# Mutating a minibinder against a Methanomicrobiales protein adenylyltransferase

The target was a protein adenylyltransferase from Methanomicrobiales, or possibly one domain of it. The site lay mainly along a helix bearing both hydrophobic and polar side chains, with neighbouring loops and a strand contributing.

Target sequence: MPNKTPDKVINQVKAIKPLLSEQYHITRIGIFGSVIRGDYTDESDIDILVEFSEPPGLFKFLEIENYLSDTLNAPVDLVEITGIKTRLKDRILSEVAYV

Starting binder, a helical protein of 93 residues: SEEDKALIEFAEDMKEMRKMKSLEEVRKKSKPTFERIRKVFSKSEYLKEAIEFFERLRESLPRRIARAETNSSKMKIILEDIEELIESLKKEQ

Backbone model:
Amino acid sequence: MPNKTPDKVINQVKAIKPLLSEQYHITRIGIFGSVIRGDYTDESDIDILVEFSEPPGLFKFLEIENYLSDTLNAPVDLVEITGIKTRLKDRILSEVAYV
Amino acid sequence: SEEDKALIEFAEDMKEMRKMKSLEEVRKKSKPTFERIRKVFSKSEYLKEAIEFFERLRESLPRRIARAETNSSKMKIILEDIEELIESLKKEQ
């Protein structure tokens, strides 16, 4: 079922972006991976890229991931830009759709 | 840190259990997952934060179960272990 199209995921994240920015200091948030490439399956995680003005502790990071998963009704793989190896960064940044 | 490592492993264990088809495998995985958290956080300076995190997780799971028409027996198993973890950690406060 095409319940996870790029536009649908983008709109769901956009709806909560103000909360994420205000409570969790997120400066940018985008979707990448299988949702954007169009090869998403029921077994896929939704890949989300995030940047922070103030990096959270790990509890807060997991809270954000859980909140996104609940909002999207799907498993989320939350990735922080500074934690990506340099060689993968170019690929991810070339496909990311920012919200 | 030892706490960060435990939380990373916890997150991976949760993702693994979400994909498991066997309730018996979930039961076998869940108990050690939460026991590791208990051991690391019982005497940690982050005990209060751990309690708050798992309380929020416990509160969200029934809502997720109620929204899923196929009711997740896996979530019920995990919820029971989270409740036991929270009770154990609160005794350390």
């Amino acid at each position: 079922m095409p319940n996870k199209t790029p536009d649908k995921v983008i709109n769901q994240v956009k709806a909560i972006k103000p909360l994420l920015s205000e409570q969790y200091h997120i400066t940018r948030i985008g979707i990448f991976g299988s949702v954007i490439r169009g090869d998403y399956t029921d077994e896929s995680d939704i890949d989300i890229l995030v940047e922070f003005s103030e990096p959270p502790g790990l509890f807060k990071f997991l809270e954000i991931e859980n909140y996104l998963s609940d909002t999207l009704n799907a498993p989320v793989d939350l990735v922080e830009i500074t934690g990506i190896k340099t060689r993968l960064k170019d690929r991810i940044l070339s496909e990311v759709a920012y919200v | 840190s030892e706490e960060d490592k435990a939380l990373i492993e916890f997150a991976e264990d949760m993702k693994e259990m979400r994909k498991m088809k066997s309730l018996e495998e979930v039961r076998k995985k869940s108990k050690p997952t939460f026991e590791r958290i208990r051991k690391v956080f019982s005497k940690s300076e982050y005990l209060k934060e751990a309690i708050e995190f798992f309380e929020r997780l416990r509160e969200s799971l029934p809502r997720r179960i109620a929204r899923a028409e196929t009711n997740s027996s896996k979530m019920k198993i995990i919820l029971e272990d989270i409740e036991e973890l929270i009770e154990s950690l609160k005794k350390e406060q």

All structures and binding outcomes here were predicted by computation, and none came from an assay. Each mutant was made from the baseline, the best design up to that point.

## 1. L7F + A50D

Binder L7, on helix 1, lay against target L58, F59 and L62, while A50, on helix 3, also met target F59. For binding, the pair was predicted to be severely detrimental. No reliable pose emerged, but either a bulkier ring or a carboxylate could have disrupted this hydrophobic patch.

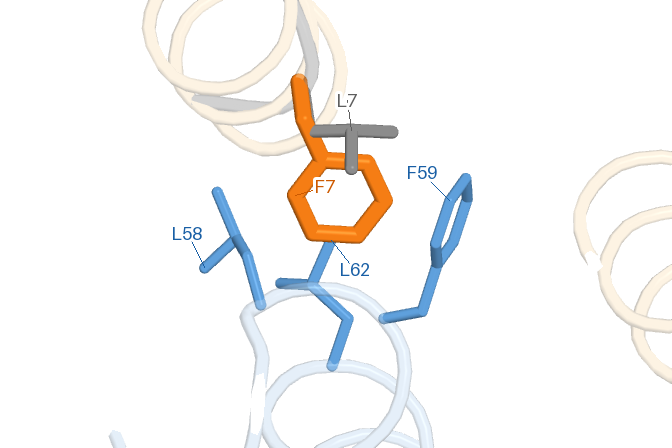
L7F laid onto the earlier pose near target L58, F59 and L62, with the old side chain gray, the new one orange and target residues blue. The close-ups each come from a single predicted structure, whose polar contacts are dashed; the text goes by what most predictions agree on, which may be fewer bonds.

## 2. F53M + R67E

Binder F53 rested on target F59, L62 and E63, and R67 grazed target D70. These mutations badly undermined the modelled interaction, leaving the binder's placement uncertain. Losing the aromatic ring or bringing an acid near target D70 might each have been responsible.

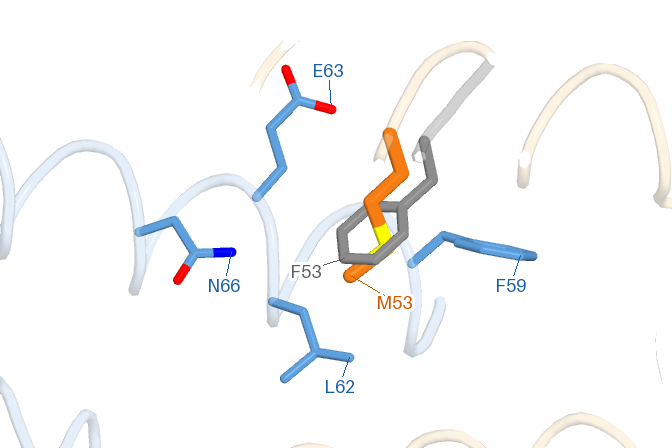
F53M with target F59, L62, E63 and N66.

## 3. E49L + R56K

Binder E49 leaned on target F59, and R56 formed a salt bridge with target E63. With both replaced, the binder was expected to bind far less avidly. There was no trustworthy complex to explain why, and lysine had at least preserved the positive charge.

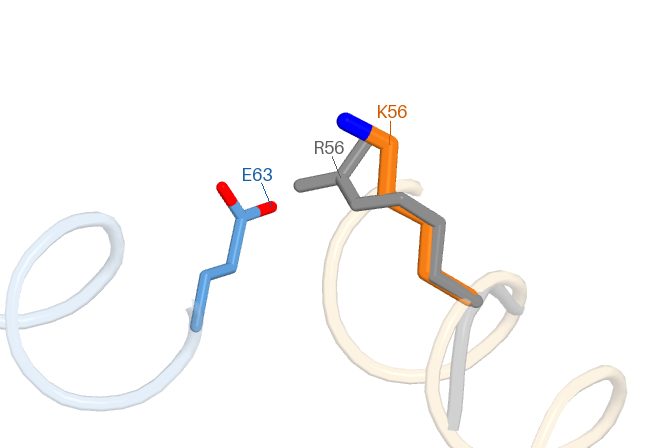
R56K laid onto the earlier pose beside target E63.

## 4. I8R + F41M

Binder I8 contacted target L58, and F41, on helix 2, contacted target F59. Predicted binding by this mutant resembled that of the baseline, which was retained. R8 only brushed target L58, M41 still met target F59, and binder R67 gained a hydrogen bond to the backbone of target D70. Methionine apparently served as a hydrophobic substitute, though opposing effects could have cancelled.

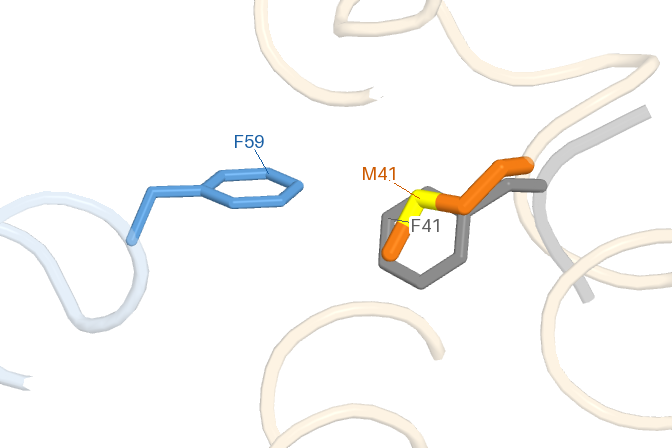
F41M beside target F59.

## 5. K39E

Binder K39, on helix 2, had no persistent contact with the target. As far as computed binding went, the charge reversal was neutral, and it was not kept. E39 also stayed clear of the target, which probably explained the tolerance. The hydrogen bond from binder R67 to the target D70 backbone appeared here too, without evident benefit.

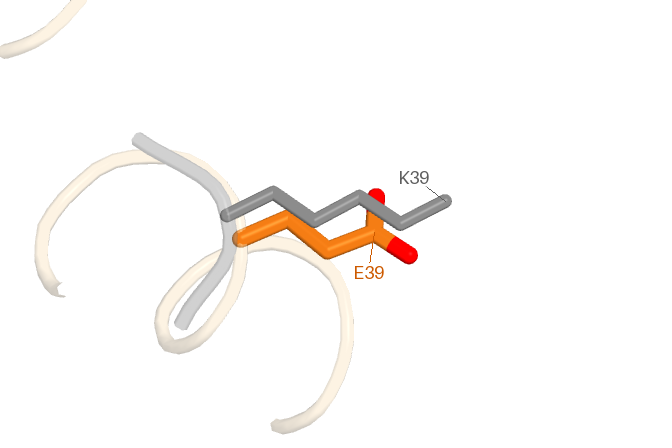
K39E, with no target residue near enough to draw.

## 6. F41W + R64Y

Binder F41 touched target F59, while R64, on helix 3, bonded to the backbone of target N66 and paired with target D70. The two mutations weakened the predicted interaction, and no dependable pose was found. Tyrosine could not have supplied the salt bridge, and tryptophan may have crowded the patch.

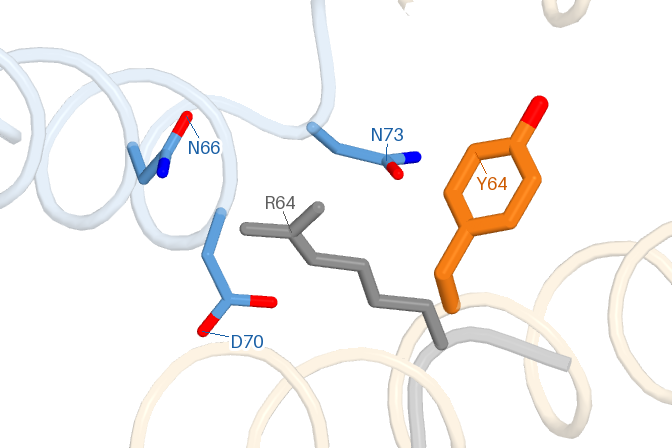
R64Y with target N66, D70 and N73.

## 7. T70K + D81N

Neither binder T70, in a loop, nor D81, on helix 4, consistently reached the target. With these mutations, the binder was predicted to bind more avidly, and it became the baseline. K70 just grazed target D42, and N81 made no lasting contact. Such contacts explained little, but both changes made the binder more positive, which may have suited the acidic site.

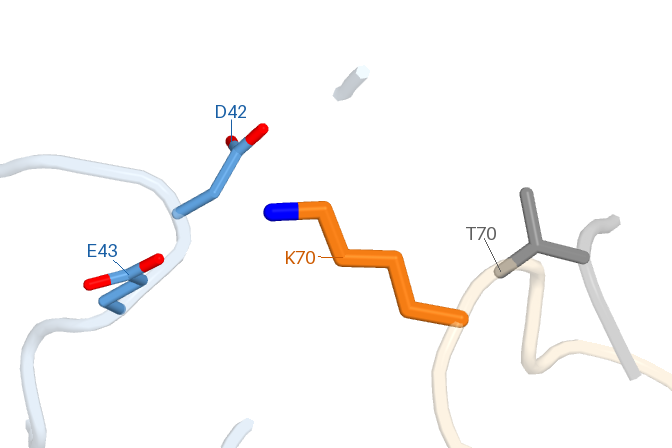
T70K near target D42 and E43, with the old binder laid onto the new pose.

## 8. R18K + Y46R

In the new baseline, binder R18, on helix 1, paired with target D45 and lay against P75, while binder loop residue Y46 skimmed target F59. The mutant's computed binding trailed the baseline's. K18 kept the proline contact but lost the salt bridge, and R46 settled against target F59. Lysine's shorter reach was a plausible cause, as was a charge beside the hydrophobic patch.

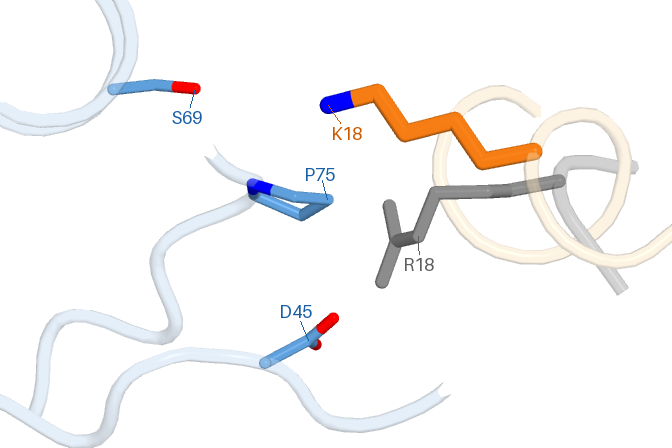
R18K with target D45, S69 and P75.

## 9. R18E + E49D

Binder R18 engaged target D45 and P75, and E49 flanked target F59. For modelled binding, the combination was detrimental. The binder adopted a different pose, with E18 against target G57 and hydrogen-bonded to the L58 backbone, and D49 out of steady contact. Repulsion from target D45 and the shorter side chain at binder position 49 may both have contributed.

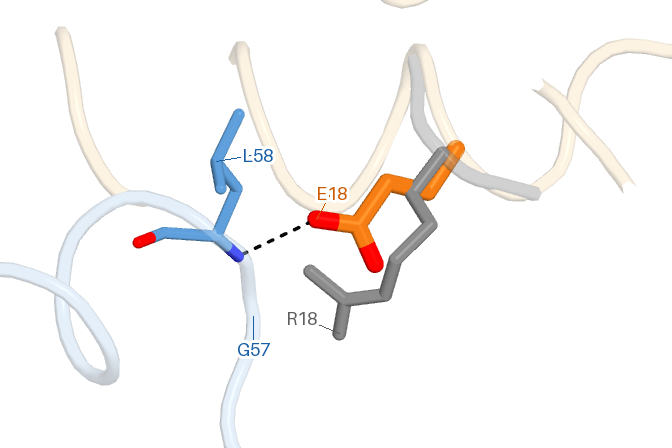
R18E near target G57 and L58, with the old binder laid onto the new pose.

## 10. R67W + K70H

Binder R67 by now formed a salt bridge with target D70 and both packed against and hydrogen-bonded to target N73. Binder K70 lightly touched target D42. Owing to these mutations, the predicted interaction was severely undermined. No pose was convincing, though I suspected the loss of arginine's polar contacts.

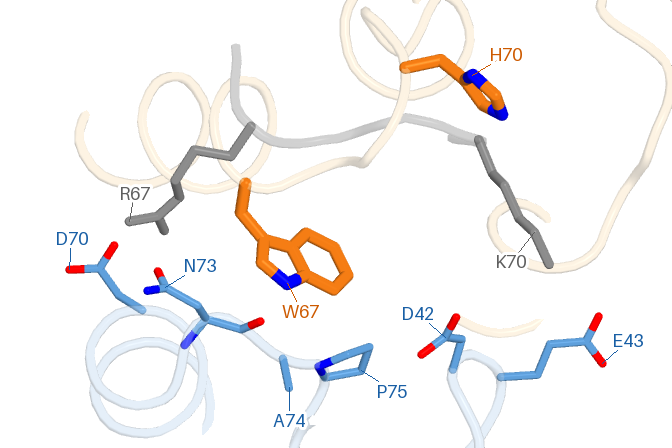
R67W + K70H with target D42, E43, D70, N73, A74 and P75.

## 11. K15Y + A50D

Binder K15, on helix 1, paired with target D77, and A50 sat against target F59. With this pair, much weaker binding was expected, and the complex could not be modelled reliably. A50D had now featured in two large losses, suggesting that an acid fitted poorly there, although removing the lysine's charge could also have mattered.

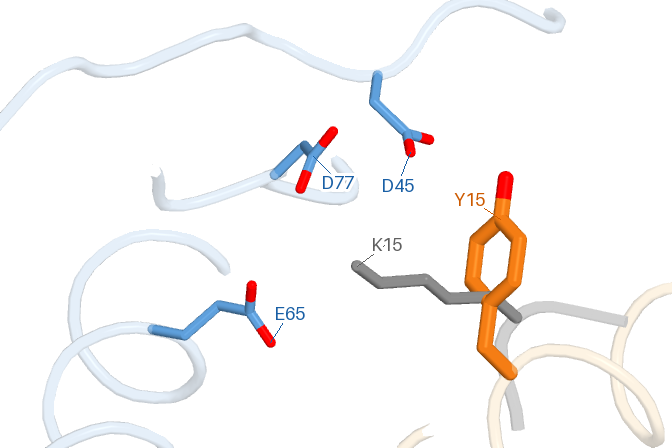
K15Y laid onto the earlier pose near target D45, E65 and D77.

## 12. F53Y + R67V

Binder F53 covered target F59 and L62, and R67 held target D70 and N73. Predicted binding fell far behind the baseline's, with no well-defined pose. Burying a hydroxyl may have been costly, and valine offered none of arginine's polar chemistry.

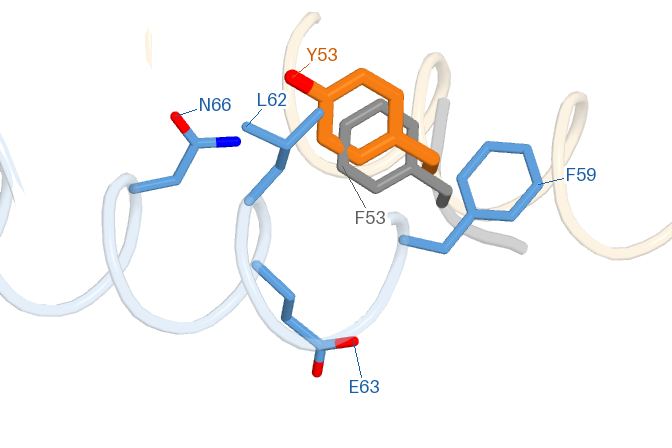
F53Y with target F59, L62, E63 and N66.

## 13. F53N + K70R

Binder F53 packed against target F59 and L62, whereas K70 only brushed target D42. In terms of computed binding, the mutations were strongly detrimental. The binder could not be placed with confidence. Since K70R conserved the charge, a small polar residue in place of the ring seemed the likelier cause.

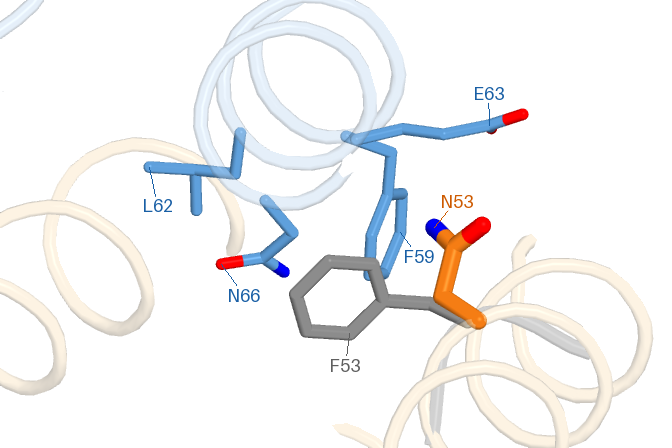
F53N laid onto the earlier pose near target F59, L62, E63 and N66.

## 14. A66P

Binder A66 lay in helix 3 with no regular target contact. The mutation undermined the modelled interaction. P66 made no steady contact either, but binder R64 shifted its hydrogen bond from the backbone of target N66 to the side chain. Proline probably distorted the helix carrying R64 and R67.

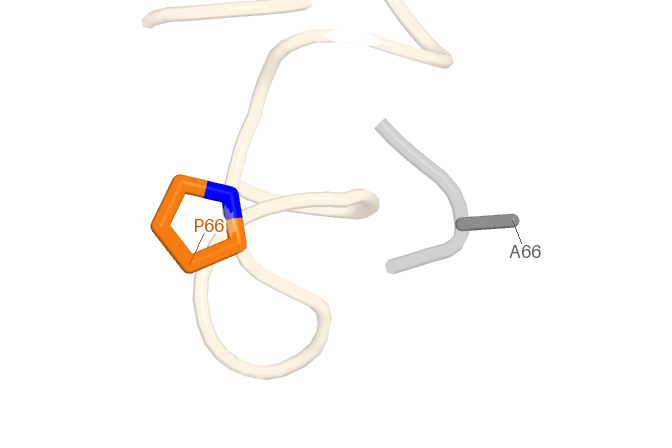
A66P, with the old binder laid onto the new pose and no target residue within drawing range.

## 15. L7M

Binder L7 nestled among target L58, F59 and L62. With methionine there, the binder was predicted to bind less avidly. M7 touched the same residues, so the contacts did not explain the loss. Branched leucine perhaps fitted more snugly than a flexible chain.

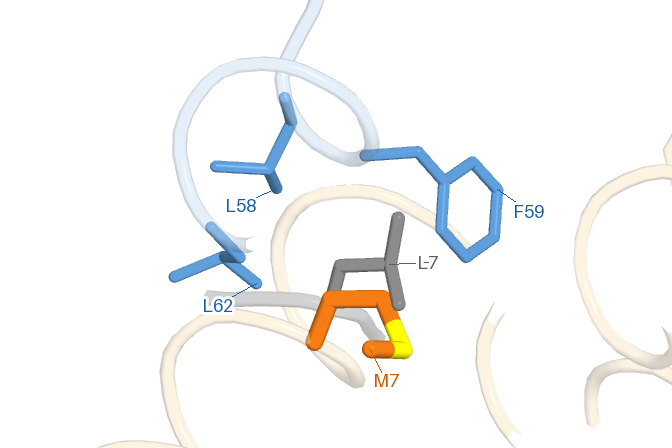
L7M among target L58, F59 and L62.

## 16. I8L + A50M

Binder I8 met target L58, and A50 met target F59. This mutant lagged behind the baseline in computed binding. Both contacts survived, but binder R64 lost its hydrogen bond to the target N66 backbone. The larger methionine might have nudged helix 3, though I8L could not be excluded.

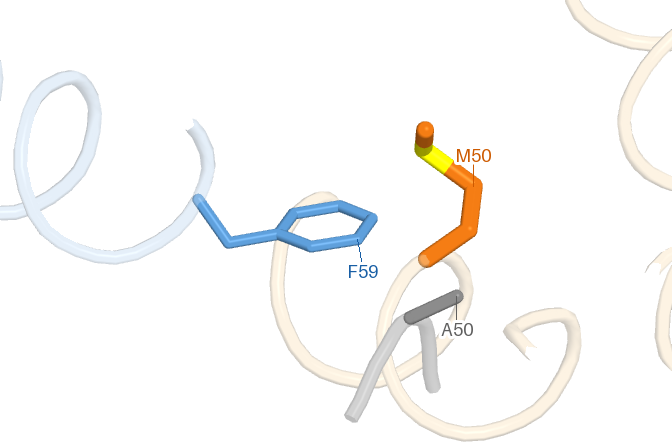
A50M beside target F59.

## 17. R56L

Binder R56 lay along target E63 and formed a salt bridge with it. For predicted binding, R56L was beneficial, and it joined the baseline. L56 kept the packing without the charge, while binder L57 came against target N66 and binder S60 hydrogen-bonded to it. Better seating of helix 3 seemingly outweighed the lost salt bridge.

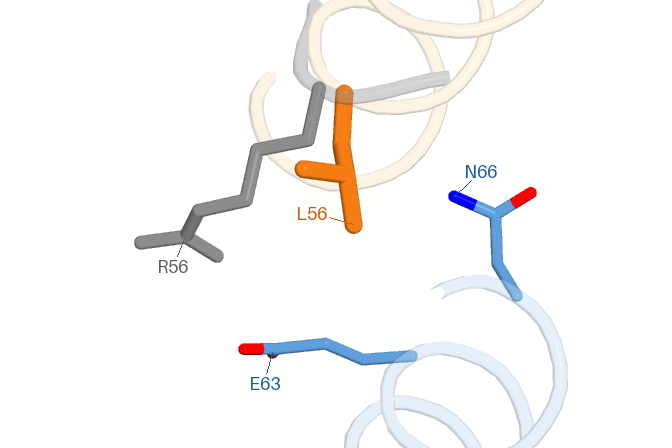
R56L with target E63 and N66.

## 18. E52R + P62K

Binder E52 and P62, both in helix 3, lacked stable target contacts. These mutations reinforced the modelled interaction, and both were carried forward. R52 formed a salt bridge with target E63 despite the like charge of nearby target K60, and binder R64 gained one with target D70. K62 stayed off the interface. The new ion pairs, added positive charge or a more regular helix without proline could each have helped.

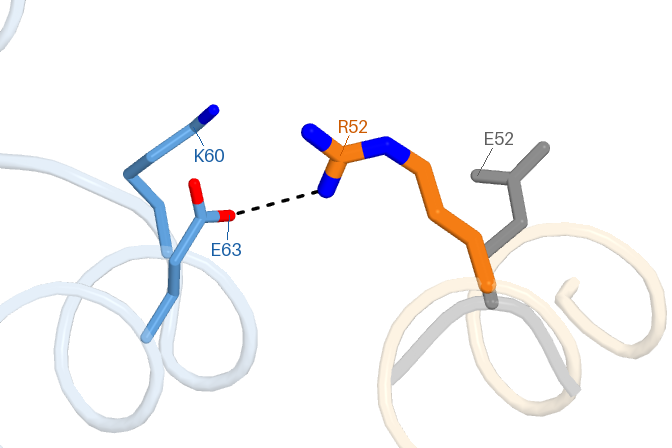
E52R with target K60 and E63.

## 19. K31R

Binder K31, on helix 2, made no sustained target contact. With K31R, the binder was expected to bind much as before, so the baseline stood. R31 likewise stayed off the target and kept the charge, probably explaining the result, although binder R64 lost its bond to the target N66 backbone.

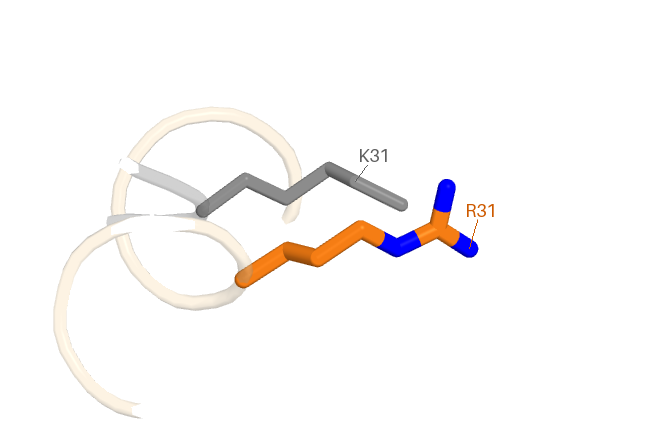
K31R, with no target residue close enough to show.

## The final design

The best design was mutant 18, carrying E52R + R56L + P62K + T70K + D81N. It was predicted to bind far better than the starting design, through a confidently modelled interface.

Final sequence: SEEDKALIEFAEDMKEMRKMKSLEEVRKKSKPTFERIRKVFSKSEYLKEAIRFFELLRESLKRRIARAEKNSSKMKIILENIEELIESLKKEQ

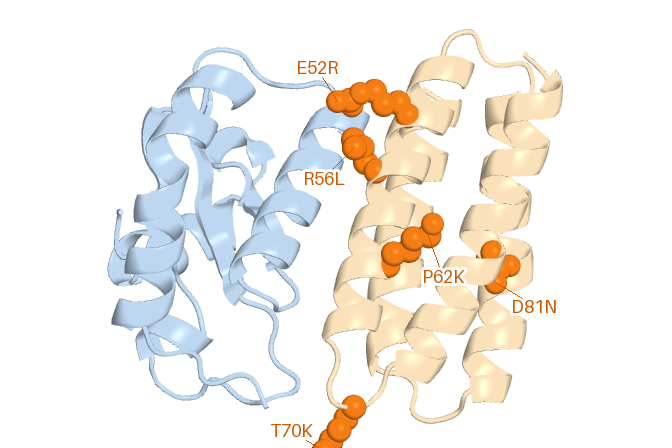
The final complex, with the target pale blue, the binder pale orange and side chains that differ from the start as orange spheres.

## What the predictions favored

The predictions favored a closely fitted hydrophobic cover for target L58, F59 and L62. It centred on binder L7, a small A50 and an aromatic F53, surrounded by D4, I8, F41 and E49. Of these preferences, only leucine over methionine at position 7 was tested alone, and I8R + F41M was tolerated.

Around that patch, they favored basic side chains facing the target's acids. Binder K15 met target D45 and D77, R18 met target D45, R52 met target E63, and binder R63, R64 and R67 gathered around target D70. Binder S60 and R64 added hydrogen bonds to target N66, as R67 did to target N73. Charge was not always preferred, since leucine outdid arginine at binder position 56.

The models argued against proline at binder position 66 and, on the evidence of paired mutations, against acidic or bulky residues at 50, replacing F53, or giving up K15, R18, R64 or R67.